# Fitting a nanobody to the strands and loop of a bleomycin resistance protein

An exposed protein surface that mixes aromatic rings with charged groups poses a double problem: a binder must cover the nonpolar area closely without leaving polar groups stripped of water and unpaired. The site considered here, on a bleomycin resistance protein from Stappiaceae, was of this kind. Its strands displayed aromatic, aliphatic and charged side chains, and an acidic loop lay beside them. All structures and binding effects below were computed, not measured in a laboratory.

Target sequence: MSDPNSSQLSLIAPVFPVSDVATAVAYYRDKLLFEVRFEWADNEAEPTRYAILGRDKIELHLTGGDTPHPRTAYCFVDGIDGYYELAKKAGANVTEDIGDQPWEMREFETKDPDGNALIFGEHLSRMTD

Starting nanobody: QVQLVESGGGLVQAGGSLRLSCAASGITVSGSFMAWYRQDPGKQRALVARIDPGGSTYYDDSVKGRFTISRDNAKNTVHLQMNSLKPEDTAVYYCNAGSLELYKQYWGQGTQVTVSS

A model of the two together, with the target as the first chain:
């Protein structure tokens, strides 16, 4: 029937555990300028338990839990200086300031209210003045 | 097109059992939050049981130990095994899906469960 070699992986998205999904959604939406794509709750009157955020080509999932364990994801960026300035102006929690690294990346790091980290990086070889 | 089709409801005597089934098409149950809700006359729908994409389950306190939610990913179905039924369990039961792929929630048409004393 189908060709076994026709499989294709299409997307991988980190799932970050958070203690309060609505608070985390507000952080990513307002401080990192992500788009809210999906929110799910047990009932309309109940707190949100799961959310999907996106920006450009990436997705981030947030899951509410009793004992969240912080996670880390790395995000490649084109135009990292511009994004850094937008995020900093919006009040993102920058935990490692933007700078060039020995491994030829320009990077900065943020943490959400539950300690989940996003590291943003751009190859120095891809940057233009 | 997404459809959720419930079956397995009906009339049963107190102490009996029913198995509700929800056949999904247009989404995958493994990539969705799947749940059963109940609706009493004149009231809003209330969560009865939920199974998350990772397989974690939740039950309302009133049904713990009596009801079991499960899914069959190969058949793309979700079940609610309802044991030790009480007249208070009488309600319309709805299948619900929160699709992570399609960014939407979907509802079935409902199936009546009536428990007589």
């Amino acid at each position: 029937m189908s060709d076994p070699n026709s499989s294709q992986l299409s997307l991988i998205a980190p799932v970050f555990p958070v203690s309060d999904v609505a608070t985390a959604v507000a952080y990513y939406r307002d401080k990192l300028l992500f788009e809210v794509r999906f929110e799910w709750a047990d009932n309309e009157a109940e707190p949100t338990r799961y959310a999907i955020l996106g920006r450009d080509k990436i997705e981030l999932h947030l899951t509410g839990g009793d004992t969240p364990h912080p996670r880390t994801a790395y995000c490649f960026v084109d135009g990292i200086d511009g994004y850094y300035e937008l995020a900093k102006k919006a009040g993102a929690n920058v935990t490692e300031d933007i700078g060039d690294q020995p491994w030829e990346m320009r990077e900065f790091e943020t943490k959400d209210p539950d300690g989940n980290a996003l590291i943003f990086g751009e190859h120095l070889s891809r940057m233009t003045d | 097109q997404v459809q959720l089709v419930e079956s397995g409801g009906g009339l049963v005597q107190a102490g009996g059992s029913l198995r509700l089934s929800c056949a999904a098409s247009g989404i995958t149950v493994s990539g969705s939050f799947m749940a059963w809700y109940r609706q009493d006359p004149g009231k809003q729908r209330a969560l009865v049981a939920r199974i998350d994409p990772g397989g974690s389950t939740y039950y309302d306190d009133s049904v713990k130990g009596r009801f079991t939610i499960s899914r069959d990913n190969a058949k793309n179905t979700v079940h609610l095994q309802m044991n030790s039924l009480k007249p208070e369990d009488t309600a319309v039961y709805y299948c619900n899906a929160g699709s992570l792929e399609l960014y939407k929630q979907y509802w079935g048409q409902g199936t009546q469960v009536t428990v007589s004393s």

Residues are numbered sequentially along each chain, without an antibody numbering scheme. Every mutation was made in the nanobody, and each mutant was compared with the baseline, the best design up to that point.

At the outset, the nanobody's CDR3 covered the target's strand residues through L100, Y103 and Q105, while F33 of CDR1 rested on the target's W40 and Y50. Nanobody residues Y37 and L47 in the framework and R50 in CDR2 met the target's loop residue D42.

1. For the K104V mutant, predicted affinity for the target fell below the baseline. K104, in CDR3, had only grazed the target's F38, yet with valine there the complex could not be modelled reliably. So marginal a contact did not explain the loss; the charged, flexible lysine may have suited the loop better than a β-branched, nonpolar residue.

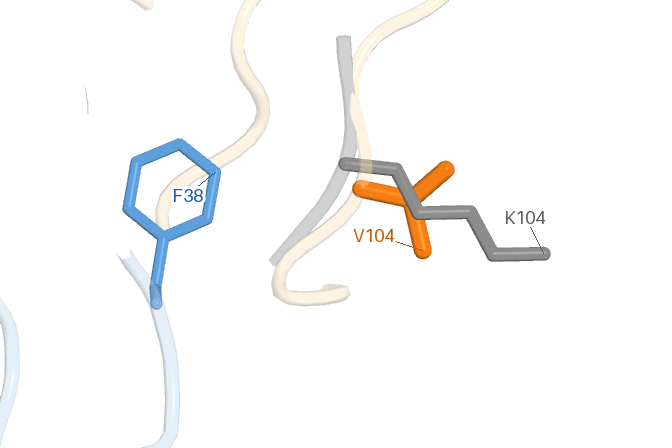
K104V near the target's F38, with the old side chain in gray, the new one in orange and target residues in blue. Each close-up shows one of several predicted models, with close polar atoms joined by dashes; the description keeps to bonds found in a majority of the models.

2. The nanobody bearing S99I was predicted to underperform the baseline by a wide margin. S99, also in CDR3, had made only glancing contact with the target's F38, and the mutant had no dependable binding geometry. The contacts again offered little explanation, although a bulky residue might have distorted the loop next to L100.

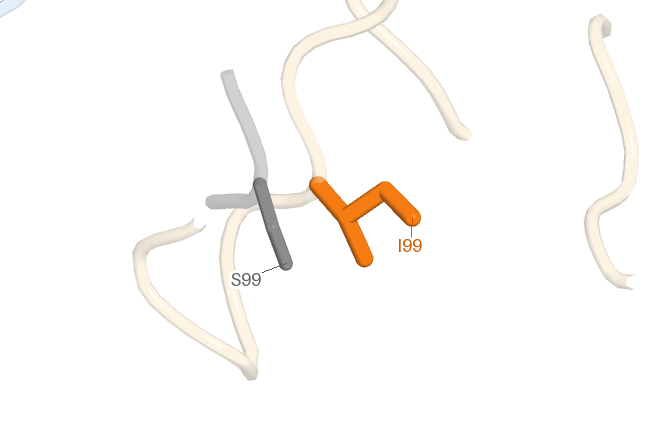
S99I, with no target residue close enough to be drawn.

3. According to the prediction, the F33Y mutant bound far worse than the baseline. F33 had lain against the target's W40 and Y50, and no convincing complex emerged with tyrosine. Since the mutation added only a hydroxyl group, this CDR1 position probably lacked either the room or a hydrogen-bonding partner for it.

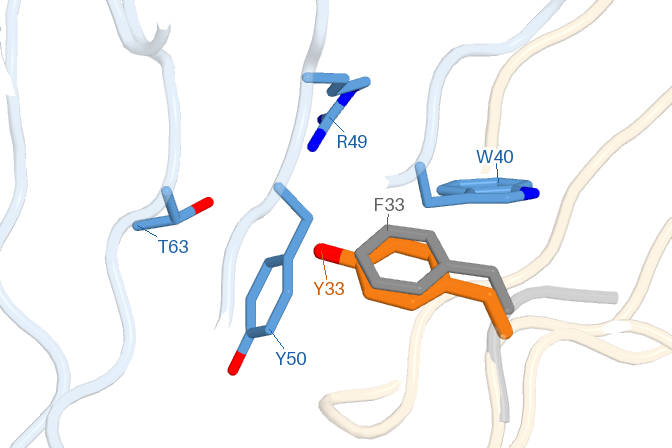
F33Y with the target's W40, R49, Y50 and T63.

4. Y103F was expected to lower affinity sharply. Y103, in CDR3, had contacted the target's R37, F38, I52 and E59, forming a hydrogen bond to E59. With phenylalanine, the nanobody's placement became uncertain. The ring remained and only the hydroxyl was removed, which suggested that the bond to the carboxylate was an important anchor.

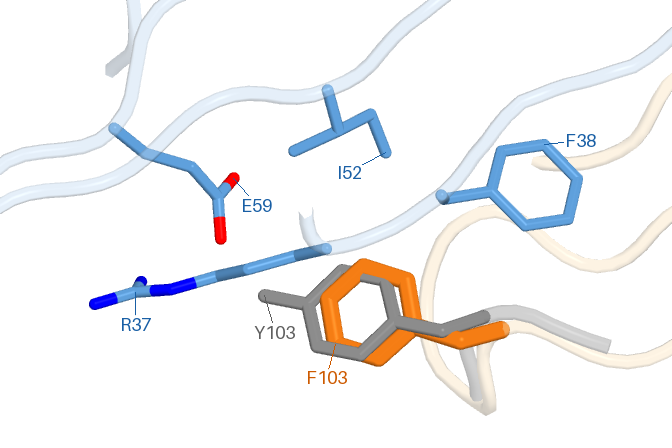
Y103F with the target's R37, F38, I52 and E59.

5. The N96Y mutant's affinity was estimated to be lower than that of the baseline. N96, at the base of CDR3, had just brushed the target's W40. Tyrosine both packed against that tryptophan and hydrogen-bonded to it, but the nanobody's Q105 lost its own contact with W40. The larger side chain may thus have displaced a useful neighbor, and its new interactions brought no net gain.

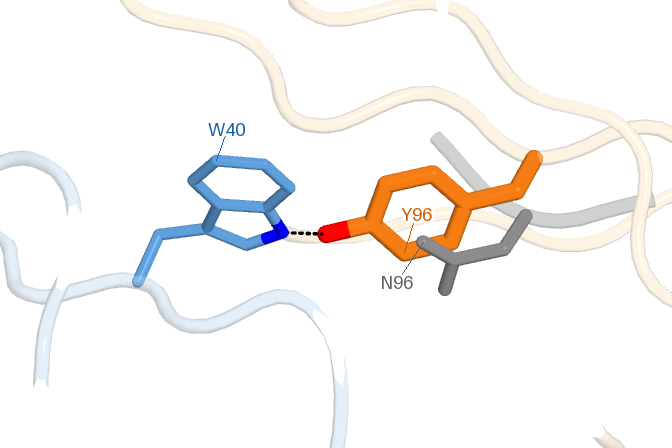
N96Y beside the target's W40.

6. For the R50D mutant, predicted affinity stayed about level with the baseline. R50 had touched the target's W40 and formed a salt bridge with D42, but it also lay against the like-charged R49. Aspartate kept the W40 contact and paired with R49 instead, and the nanobody shifted. Its A35 reached the target's W40, and its Y37 reached the target's A41 and A45. Meanwhile, Y37 and L47 left the target's D42, breaking the hydrogen bond from Y37 to that residue's backbone. One set of interactions had apparently been traded for another of similar worth, and R50 was retained.

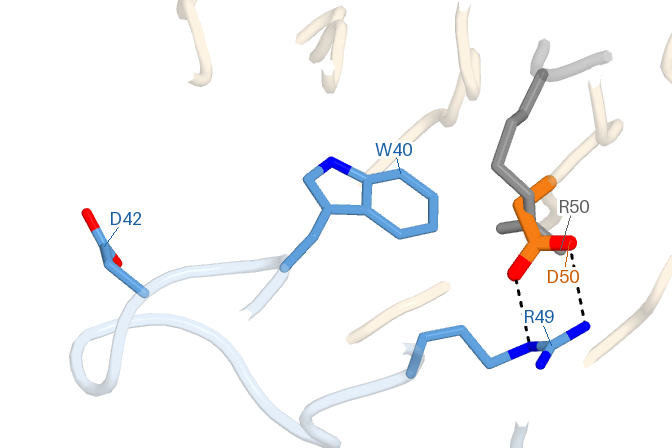
R50D with the target's W40, D42 and R49.

7. The nanobody bearing L100H was predicted to perform far below the baseline. L100 had occupied a largely nonpolar patch formed by the target's F38, Y50 and I52, and the histidine mutant could not be placed on the target with confidence. Burying an imidazole is costly unless its nitrogens find partners, which this patch may not have supplied.

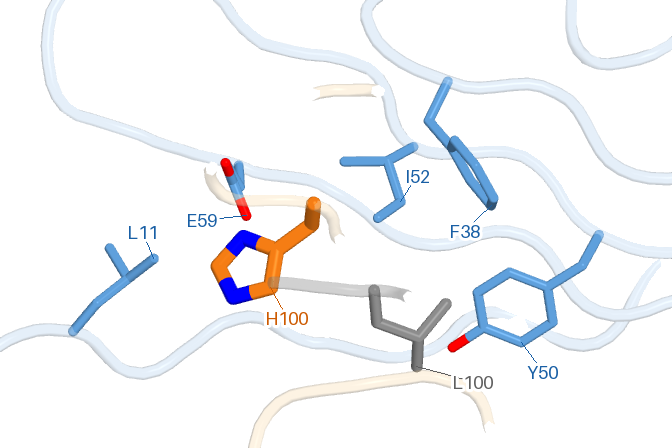
L100H with the target's L11, F38, Y50, I52 and E59.

8. According to the prediction, the F33I mutant bound better than the baseline. Isoleucine covered the target's W40 and Y50, as phenylalanine had. Elsewhere, the nanobody's L47 gained a backbone hydrogen bond with the target's N43, and its L100 reached the target's H61. Together with F33Y, this suggested a confined, nonpolar site where a smaller side chain let the surfaces settle closer. F33I was carried into the baseline.

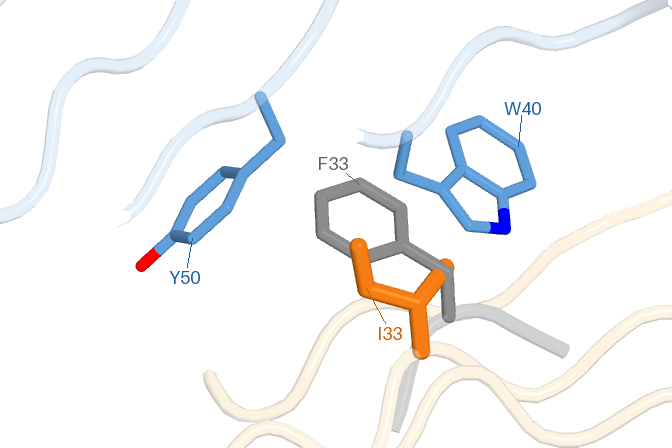
F33I against the target's W40 and Y50.

9. L100P was expected to reduce affinity greatly. Leucine now touched the target's F38, Y50, I52 and H61, whereas proline gave no trustworthy model of the complex. Proline is nonpolar, but it has a short reach, lacks a backbone NH and restricts the chain. It probably left the patch unfilled, reshaped CDR3, or both.

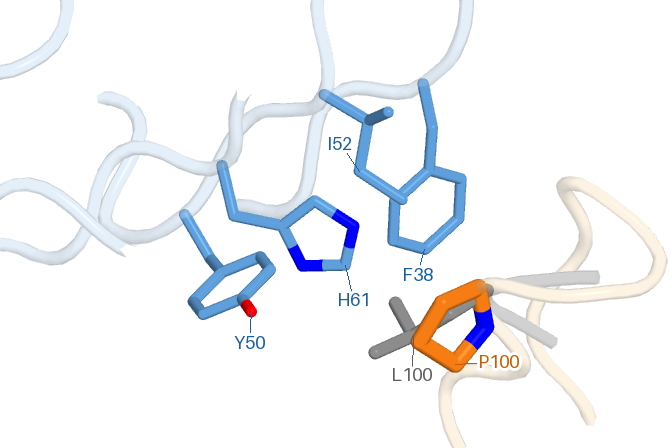
L100P with the target's F38, Y50, I52 and H61.

10. The Y103L mutant's affinity was estimated to be far lower than that of the baseline. Leucine removed both the ring and the hydroxyl with which tyrosine had engaged the target's R37, F38, I52 and E59, and no well-defined complex resulted. As with Y103F, nonpolar bulk seemed unable to replace a side chain that could also bond to E59.

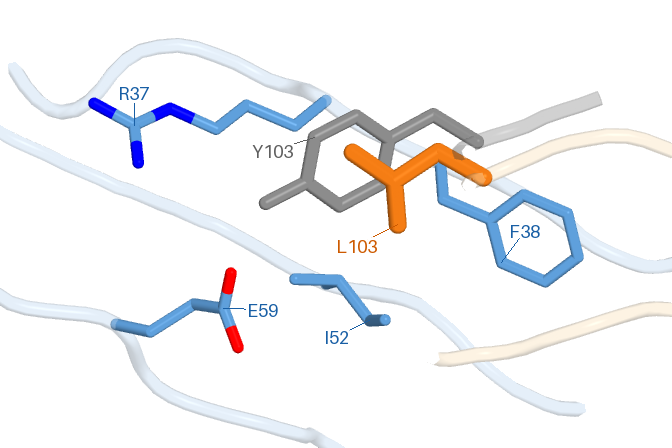
Y103L with the target's R37, F38, I52 and E59.

11. For the Q105L mutant, predicted affinity dropped relative to the baseline. In this comparison, Q105 of CDR3 lay against the target's F38 and W40, while leucine kept only F38. Greater hydrophobicity was no help despite the aromatic neighbors, perhaps because the shorter, branched side chain could not extend across to the tryptophan.

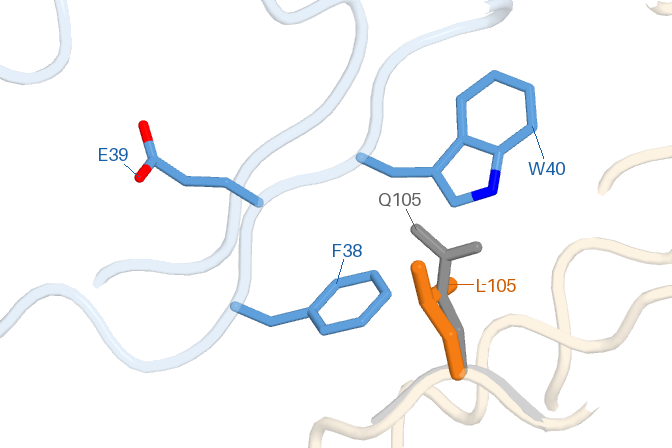
Q105L with the target's F38, E39 and W40.

12. The nanobody bearing Y103F, this time in the F33I background, was predicted to fall far short of the baseline. Tyrosine had kept the same contacts, including its hydrogen bond to the target's E59, and without the hydroxyl the binding mode was once more unresolved. The improvement at position 33 did not appear to relieve the dependence on this bond.

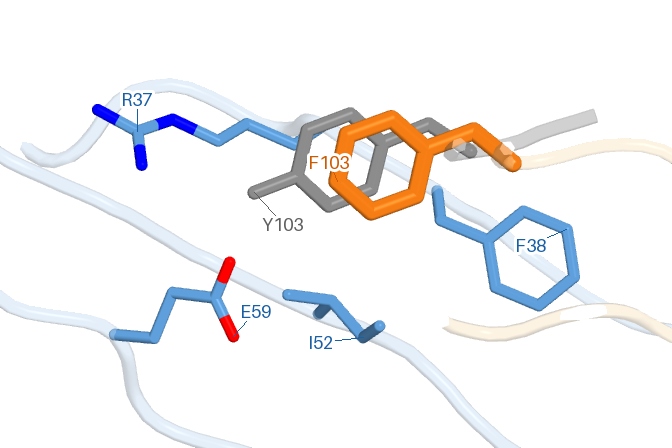
Y103F in the F33I background, with the target's R37, F38, I52 and E59.

13. According to the prediction, the L100F mutant bound more tightly than the baseline. Phenylalanine touched the same target residues as leucine, F38, Y50, I52 and H61, and the nanobody's R50 gained packing against the target's D42. A broad, nonpolar ring plausibly filled this aromatic-rich patch more completely. The contrast with histidine suggested that a flat ring alone was insufficient and that its nonpolar character mattered. L100F joined F33I in the baseline.

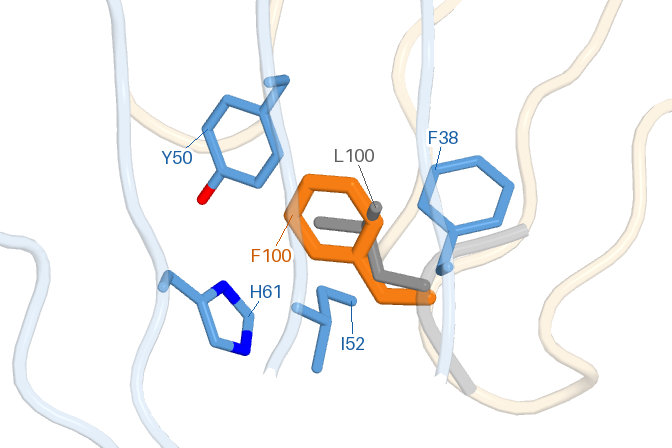
L100F with the target's F38, Y50, I52 and H61.

14. Q105R was expected to raise affinity. In the current baseline, glutamine rested only on the target's W40. Arginine spanned F38 and W40 and formed a hydrogen bond to the backbone of the target's A41. The nanobody's Q44 also gained a hydrogen bond to the target's E44, and its R50 gained contact with W40, while its N96 lost contact with that ring. Unlike leucine, arginine offered a long chain to lay across the aromatics and a polar tip to meet the loop, which likely accounted for the benefit. Q105R was carried forward.

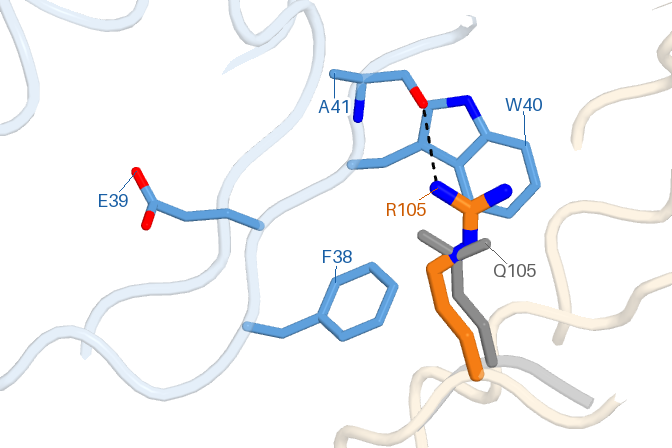
Q105R with the target's F38, E39, W40 and A41.

15. The Y58W mutant's affinity was estimated to be close to that of the baseline. Y58, in CDR2, had scarcely reached the target's D42, and tryptophan made no persistent contact with the target. The position seemed too peripheral for a larger ring to matter, and tyrosine was kept.

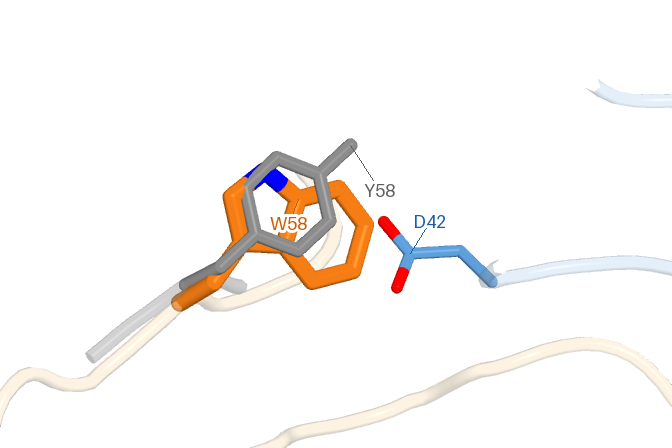
Y58W near the target's D42.

The best design overall combined F33I+L100F+Q105R. It was predicted to bind far better than the starting nanobody, and its interface was modelled with confidence.

Final nanobody: QVQLVESGGGLVQAGGSLRLSCAASGITVSGSIMAWYRQDPGKQRALVARIDPGGSTYYDDSVKGRFTISRDNAKNTVHLQMNSLKPEDTAVYYCNAGSFELYKRYWGQGTQVTVSS

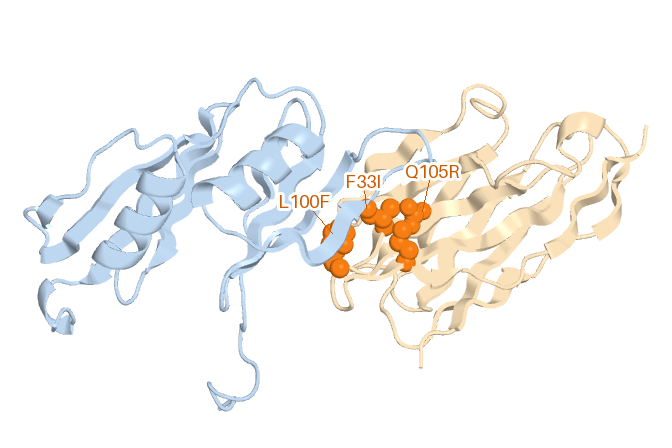
The final complex, with the target in pale blue, the nanobody in pale orange and the side chains that differ from the start as orange spheres.

Against this target, the predictions favored nonpolar side chains of well-matched size on the strands, held in place by specific polar bonds. Nanobody position 33 did best with a compact isoleucine on the target's W40 and Y50, and position 100 with a larger phenylalanine on the target's F38, Y50, I52 and H61. Position 103 called for tyrosine, whose hydroxyl reached the target's E59. Position 105 favored arginine, long enough to cross the target's F38 and W40 and bond to the A41 backbone. Nanobody residues Y37, Q44, L47 and R50 engaged the target's loop from D42 to E44, although aspartate at position 50 scored similarly in a shifted arrangement.

The predictions disfavored tyrosine at nanobody position 33, histidine or proline at 100, loss of the hydroxyl at 103, and leucine at 105. They also argued against treating lightly contacting CDR3 residues as free space, since tyrosine at 96, isoleucine at 99 and valine at 104 each lowered the expected affinity.